Tuning a nanobody against the iron-binding protein IscA

A histidine on one helix stands out at this site on IscA, an Fe-S cluster assembly protein from Bacillales: side chains from CDR1, CDR2 and the framework of the starting nanobody all gather around it. Nothing here is measured, and every structure and outcome is a computed prediction.

Target: MIITNEAELLLKEFLDAHGLEGIRLTVEAGDHGPQFSITFDEPQEFDVIQKIRGIRVAVDAQLTDTDLLVLDAEEGPGGRGIVLRS

Starting nanobody: QVQLQESGGGLVQAGGSLRLSCAASGYSVSEGYHAWYRQAPGKEREFVAAISRSGSTNYADSVKGRFTISRDNAKNTVYLQMNSLKPEDTAVYYCAAWVNLNGRFWLYWGQGTQVTVSS

In silico complex, binder last:
Amino acid sequence: MIITNEAELLLKEFLDAHGLEGIRLTVEAGDHGPQFSITFDEPQEFDVIQKIRGIRVAVDAQLTDTDLLVLDAEEGPGGRGIVLRS
Amino acid sequence: QVQLQESGGGLVQAGGSLRLSCAASGYSVSEGYHAWYRQAPGKEREFVAAISRSGSTNYADSVKGRFTISRDNAKNTVYLQMNSLKPEDTAVYYCAAWVNLNGRFWLYWGQGTQVTVSS
Repeated sequence: MIITNEAELLLKEFLDAHGLEGIRLTVEAGDHGPQFSITFDEPQEFDVIQKIRGIRVAVDAQLTDTDLLVLDAEEGPGGRGIVLRS
Repeated sequence: QVQLQESGGGLVQAGGSLRLSCAASGYSVSEGYHAWYRQAPGKEREFVAAISRSGSTNYADSVKGRFTISRDNAKNTVYLQMNSLKPEDTAVYYCAAWVNLNGRFWLYWGQGTQVTVSS
């Protein structure tokens, strides 16, 4: 997984302000099948823990093929956000 | 479409109490990370309280022991109970949420509700 400079800045600013250390990557049901999901939840027991650019990333053990994913920052209708691209 | 609508602001005397509500639509509050922020005139917006998806809470030092964040999944609403209010709590209070939508993790803001604490 790659974290862009923009995503790193947004995430670190938010995580620091809220006393959080990282993100958790999971899969949730979507209208057209499974979709990746990002949360600020604490790691689960069997998560694969990575530290990328100083950010703890907990990956659900059931997830595969995450090495090519890119975590990026983006402007959207509600303001700034984090997007996960393949 | 995700929307957040604050309510419950108003004028209250010092030492009083007020409960703010943040009604969410377009997602379930059980799936979001929610926070309250406030902004006083001439100041930067500051963090007040947060509640995680698991229900863990965190508070700014200035409000610990006086304010309580909570949520009601059945009403799809996040609350801020404010007790022992002080004039320095006067601000516009904003609800914020981080929500997953279509492979994106978005930050949404409400419009704000005014809280005025008189001496």

Numbering is sequential along each chain, with no antibody scheme. The histidine is target His18, surrounded by binder Tyr33, Tyr37, Phe47 and Asn58. CDR3 meets the target strands carrying Ile38 and Ile82 and reaches the loop around Gly78. Each mutant is built on the running best, initially the starting nanobody.

1. Trp106→Asn replaces a CDR3 tryptophan that lies against target Glu74, Glu75, Gly76, Arg80 and Gly81. The mutant scores far below the running best. No reliable complex is predicted, so there are no new contacts to inspect. A broad indole probably covers this glycine-rich stretch in a way that a small amide cannot.

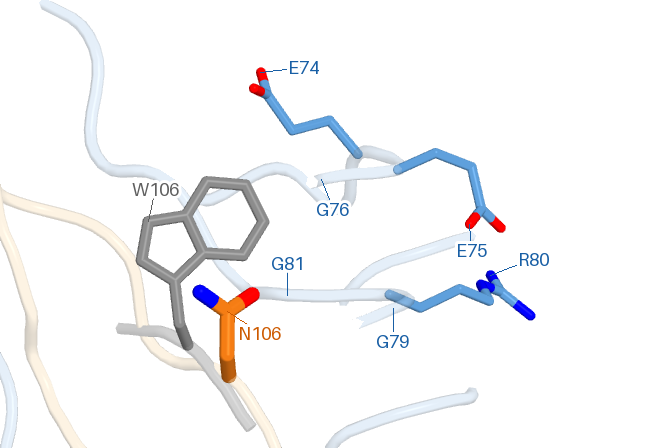
Trp106→Asn, with the old side chain in gray, the new one in orange, and target Glu74 to Gly76 and Gly79 to Gly81 in blue. Only one of the repeated predictions is pictured each time, with dashes for its possible hydrogen bonds; some don't hold up in repeat predictions, and the text doesn't count them.

2. Asn100→Pro/Leu101→Arg/Phe105→Leu also falls in CDR3. Asn100 hydrogen-bonds to target Ser37 and the Ile38 backbone, Leu101 has no lasting contact, and Phe105 rests on target Ile38, Thr39, Phe40 and Ile82. Predicted binding is essentially unchanged, and the mutant is set aside. Pro100 touches target Thr39 but makes neither hydrogen bond, Leu105 keeps most of the packing, and binder Tyr33 shifts from target His18 toward Asp41. Gains and losses may be cancelling.

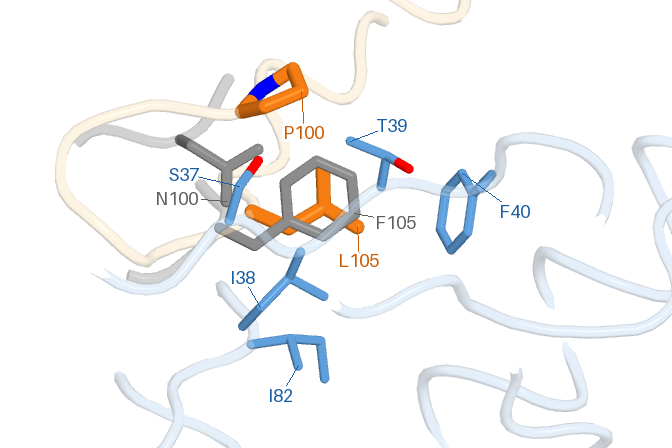
Phe105→Leu and Asn100→Pro beside target Ser37 to Phe40 and Ile82.

3. Gly103→Leu adds a side chain where CDR3 only brushes target Gln35, Val83 and Leu84. It scores about level with the running best, so glycine stays. Leu103 forms a backbone hydrogen bond with target Leu84, but its side chain finds no steady packing, which may be why it adds so little.

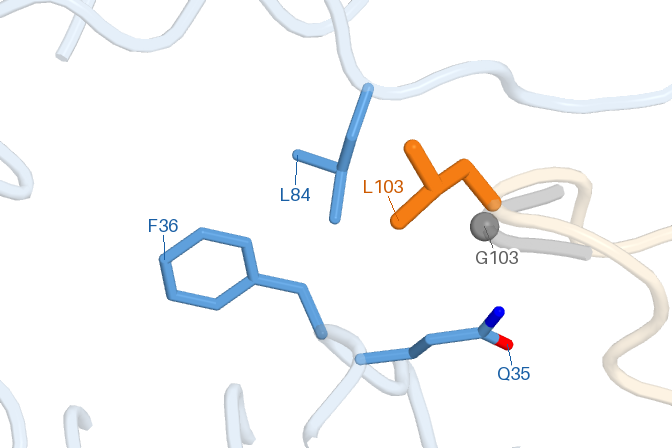
Gly103→Leu near target Gln35, Phe36 and Leu84.

4. Tyr33→Asn/Gly103→Glu/Arg104→Ser spans two loops. In CDR1, Tyr33 contacts target Phe14, Leu20 and Phe40 and hydrogen-bonds to His18. In CDR3, beside the lightly engaged Gly103, Arg104 forms a salt bridge with target Glu74 and leans on Val83. Predicted binding is sharply reduced, with no dependable docking arrangement. Losing the ring or the charge pair could be responsible, as could adding an acid near an acidic target.

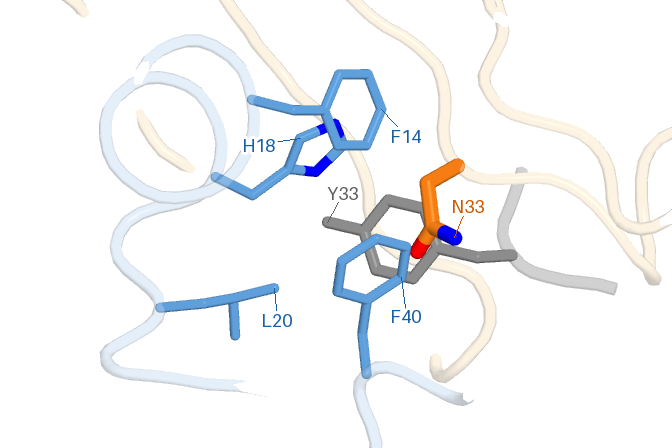
Tyr33→Asn among target Phe14, His18, Leu20 and Phe40.

5. Phe105→Tyr puts a hydroxyl on the ring that sits against target Ile38, Thr39, Phe40 and Ile82. The result scores far below the running best, and the nanobody cannot be placed with confidence. This largely nonpolar spot probably has neither room for a longer side chain nor a partner for a buried hydroxyl.

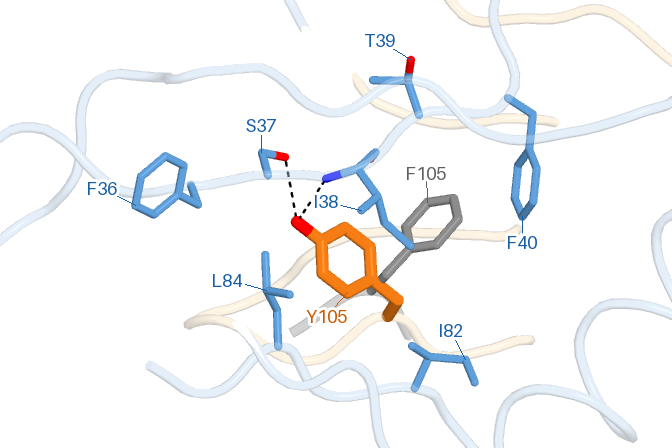
Phe105→Tyr with target Phe36 to Phe40, Ile82 and Leu84.

6. Phe105→Asn exchanges the same ring, between target Ile38 and Ile82, for a short amide. Predicted binding is greatly reduced. Asn105 hydrogen-bonds to target Ser37 and the Ile38 backbone, while binder Asn100 loses its own bond to Ile38. Packing against target Thr39, Phe40 and Ile82 disappears, suggesting that polar bonds are poor compensation for hydrophobic contact here.

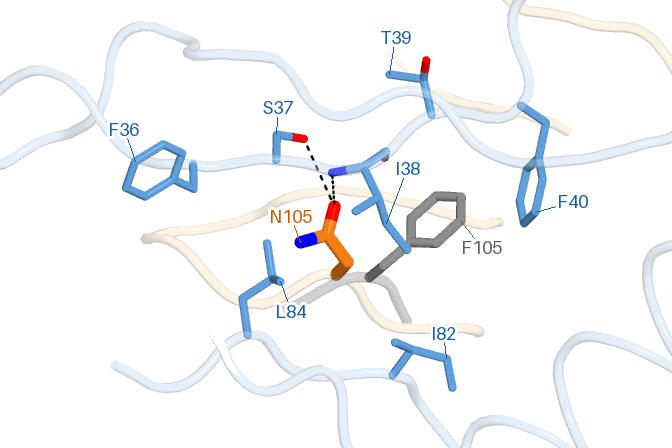
Phe105→Asn with target Phe36 to Phe40, Ile82 and Leu84.

7. Asn102→Gly removes a CDR3 side chain that just grazes target Gln35. This mutant scores below the running best. Gly102 makes no steady contact, and binder Trp98, Asn100 and Trp106 each lose some packing, although Leu107 and Tyr108 gain contacts. Extra loop flexibility is a possible cause, but the contacts give no clear explanation.

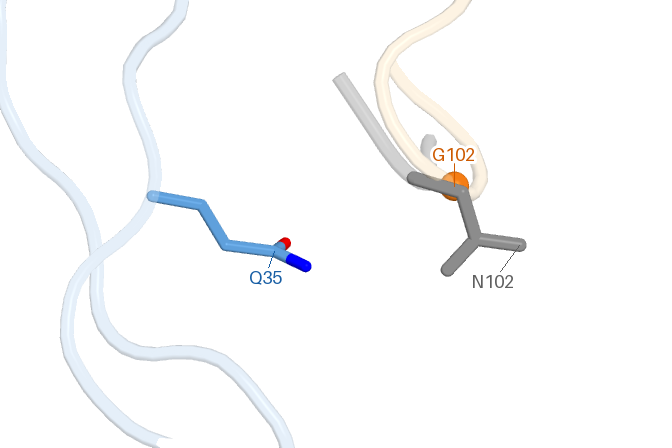
Asn102→Gly next to target Gln35.

8. Phe105→Leu, now alone, puts a branched aliphatic group where the ring meets target Ile38, Thr39, Phe40 and Ile82. Predicted binding is improved, and this becomes the running best. Leu105 still contacts target Ile38 and Phe40 and keeps the backbone bond to Ile82. Binder Trp98 trades target Leu10 and Ile82 for His18, and binder Leu107 gains a backbone bond to target Gly78. Given the tyrosine and asparagine results, the position seems to suit a compact hydrophobe that lets the loop settle.

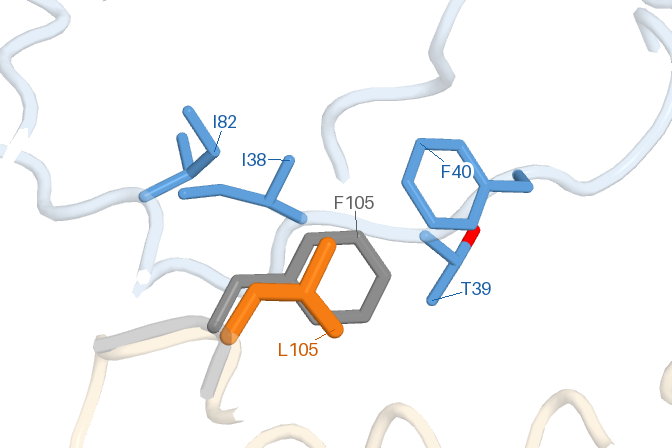
Phe105→Leu against target Ile38, Thr39, Phe40 and Ile82.

9. Asn100→Ser shortens a residue that, in the Leu105 background, touches target Ser37 without hydrogen bonding. The mutant scores above the running best and takes its place. Ser100 bonds to both target Ser37 and the Ile38 backbone, binder Gly103 pairs with the backbone of target Phe36, and binder Arg104 is no longer close to the like-charged target Arg85. The smaller polar group likely lets CDR3 lie closer along the strand.

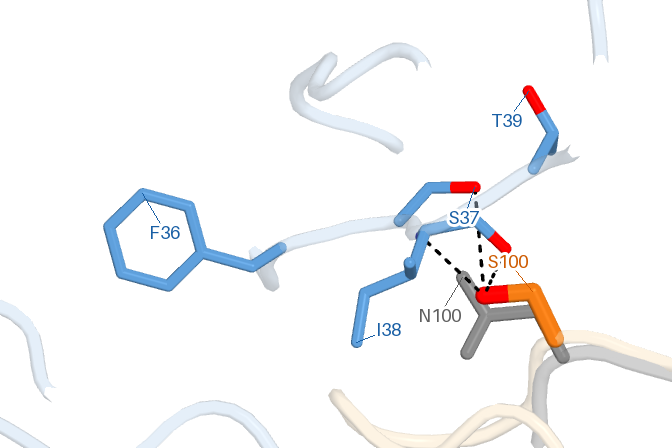
Asn100→Ser alongside target Phe36, Ser37, Ile38 and Thr39.

10. Ala35→Gly deletes a CDR1 methyl group in marginal contact with target His18. Predicted binding is reduced. Gly35 has no stable contact, binder Trp98 comes off His18, and binder Leu107 loses its packing against target Gly78. The methyl may support neighboring interface side chains or stiffen the local backbone.

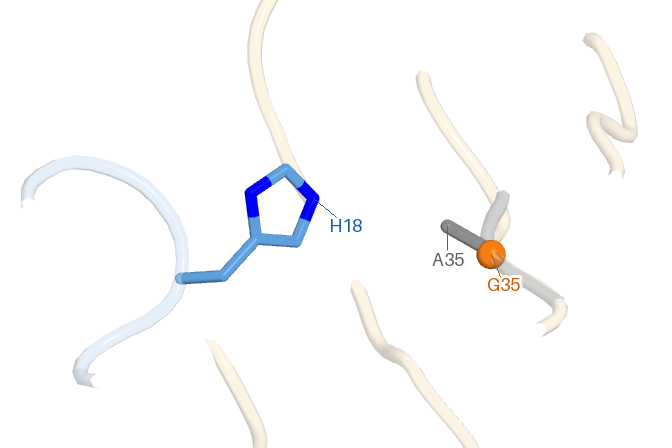
Ala35→Gly near target His18.

11. Tyr108→Val changes the CDR3 residue resting on target Pro77. It scores far below the running best. Val108 only skims target Gly78, and across the interface binder Tyr33 leaves target His18 and Leu20 for Asp41. Aromatic rings pack well against proline, and this one may help set the angle of the whole nanobody.

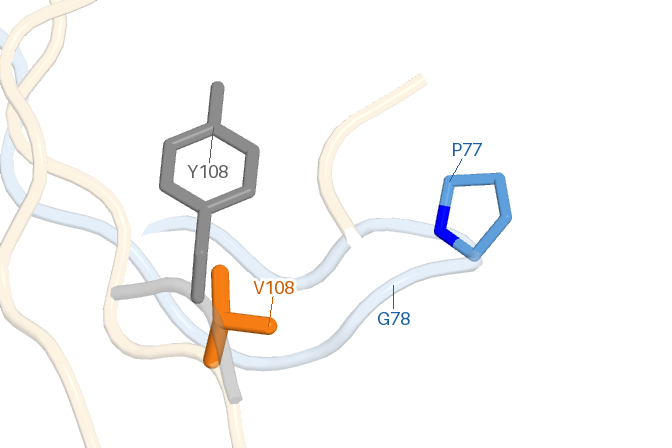
Tyr108→Val beside target Pro77 and Gly78.

12. Arg53→Asn neutralizes a CDR2 residue that forms salt bridges with target Glu28 and Asp41 and lies against Thr39. The mutant scores below the running best. Asn53 still touches Thr39 and Asp41, but the salt bridges are gone, which points to positive charge as the useful feature over this acidic patch.

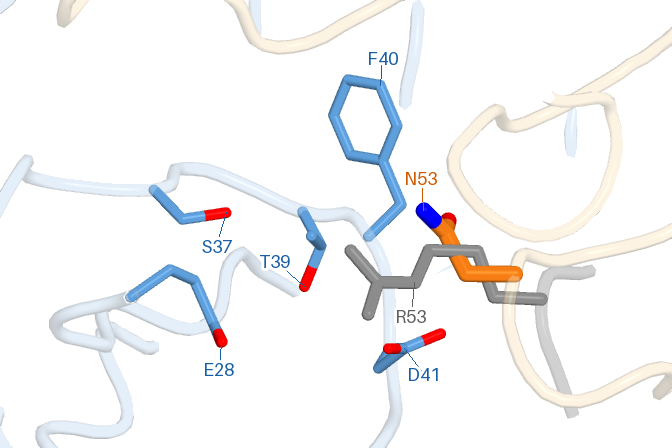
Arg53→Asn with target Glu28, Ser37, Thr39, Phe40 and Asp41.

13. Arg53→Phe/Asn102→Leu/Leu107→Tyr alters that same salt-bridging arginine along with Asn102, now hydrogen-bonded to target Gln35, and Leu107, whose backbone bonds to target Gly78. Predicted binding is heavily reduced. Phe53 retains only target Thr39, while Leu102 and Tyr107 make just glancing contact. Polar interactions vanish at all three positions, so the blame cannot be assigned to any one.

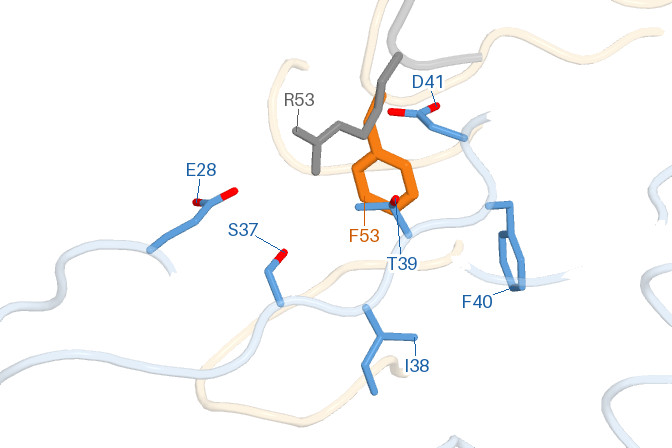
Arg53→Phe with target Glu28 and Ser37 to Asp41.

14. Tyr33→Thr/Arg53→Leu/Trp98→Gln replaces the arginine facing target Glu28 and Asp41, plus two aromatics that share target Phe14, His18 and Phe40. This combination scores far below the running best and yields no trustworthy complex. Stripping the cover from the hydrophobic patch is a plausible cause, though the role of Trp98 is not isolated.

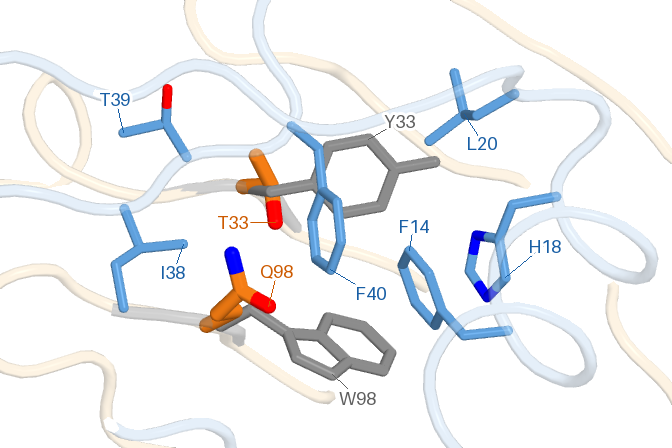
Trp98→Gln and Tyr33→Thr, overlaid on the pose of the running best, with target Phe14, His18, Leu20 and Ile38 to Phe40.

15. Ser100→Leu swaps the hydroxyl bonded to target Ser37 and the Ile38 backbone for a larger, nonpolar group. Predicted binding is strongly reduced. Leu100 hardly engages target Glu28 and Ser37, both hydrogen bonds are lost, and binder Arg53 and Asn102 lose packing too. Bulk without a hydrogen-bonding group probably holds the loop off the strand.

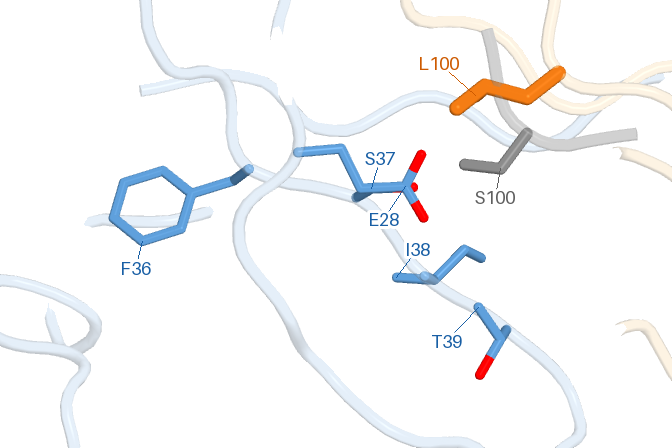
Ser100→Leu near target Glu28 and Phe36 to Thr39.

16. Leu107→Met changes a residue that both touches target Gly78 and bonds to its backbone. The two designs score about the same, and leucine is retained. Met107 loses the packing but preserves the bond, so the main chain may matter more here than the choice between similarly sized aliphatic groups.

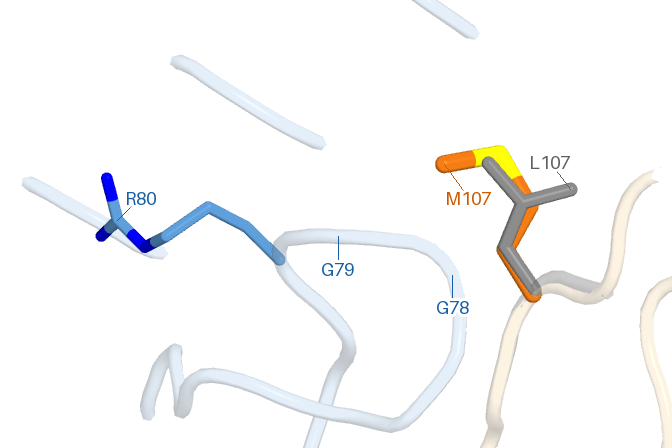
Leu107→Met beside target Gly78, Gly79 and Arg80.

17. Tyr33→Asn, on its own, removes the ring that contacts target Phe14, His18, Leu20 and Phe40, along with its hydrogen bond to His18. The mutant scores far below the running best. Asn33 reaches only Phe40, binder Trp98 loses His18, and binder Ser100 loses its bonds to the target strand. Tyrosine appears to anchor this region, and its removal could be enough to account for mutant 4.

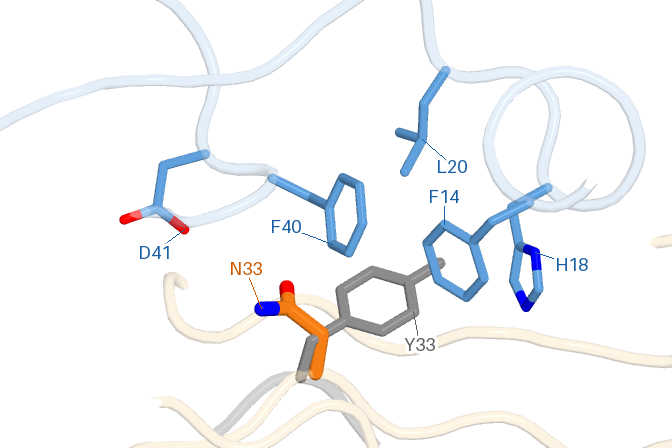
Tyr33→Asn among target Phe14, His18, Leu20, Phe40 and Asp41.

18. Gly32→Ala/Leu101→Glu/Asn102→Gly changes two residues without steady target contact, in CDR1 and CDR3, and the asparagine bonded to target Gln35. Predicted binding is improved, and all three replacements are carried forward. Ala32 and Glu101 make no lasting contact, and Gly102 merely brushes target Gln35 and Phe36, so the contacts do not explain the gain. Loop shape may be involved. Asn102→Gly alone scores below its parent in mutant 7, so either its effect depends on context or its companions outweigh it.

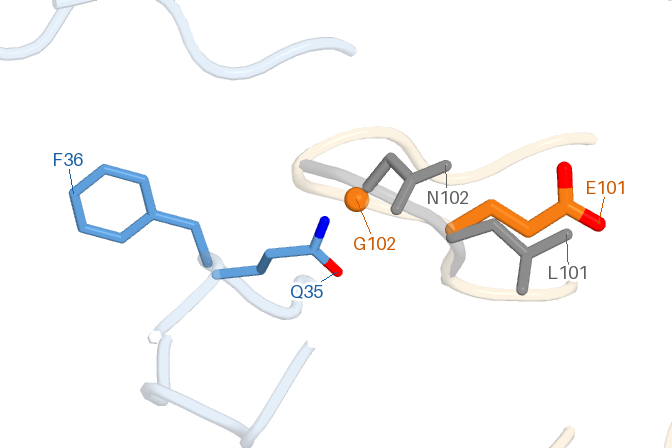
Asn102→Gly and Leu101→Glu near target Gln35 and Phe36.

Mutant 18 is the best design overall, carrying Gly32→Ala/Asn100→Ser/Leu101→Glu/Asn102→Gly/Phe105→Leu. It scores far above the starting nanobody, and its interface is predicted with confidence.

Final nanobody: QVQLQESGGGLVQAGGSLRLSCAASGYSVSEAYHAWYRQAPGKEREFVAAISRSGSTNYADSVKGRFTISRDNAKNTVYLQMNSLKPEDTAVYYCAAWVSEGGRLWLYWGQGTQVTVSS

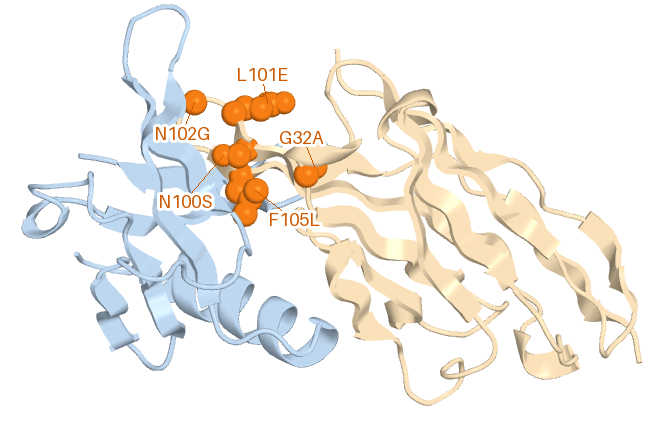
The whole final complex, with the target in pale blue, the binder in pale orange, and side chains that differ from the start as orange spheres.

For this face of IscA, the predictions favor aromatic cover in two places. Binder Tyr33, probably helped by Trp98, covers target Phe14, His18 and Phe40, while binder Trp106 and Tyr108 hold the target's glycine-rich loop around Pro77. Along the strands, they favor a compact hydrophobe such as leucine at binder position 105 and a small hydrogen-bonding residue such as serine at 100, with CDR3 backbone bonds to target Phe36, Gly78, Ile82 and Leu84. Arginine at binder position 53 suits the acidic patch around target Asp41, and position 107 accepts leucine or methionine.

On the binder, the predictions argue against small side chains at 33, 106 or 108, a polar group at 105, nonpolar bulk at 100, loss of the charge at 53, and glycine at 35. Ala32, Glu101 and Gly102 are favored as a set, with no evidence that any of them helps alone.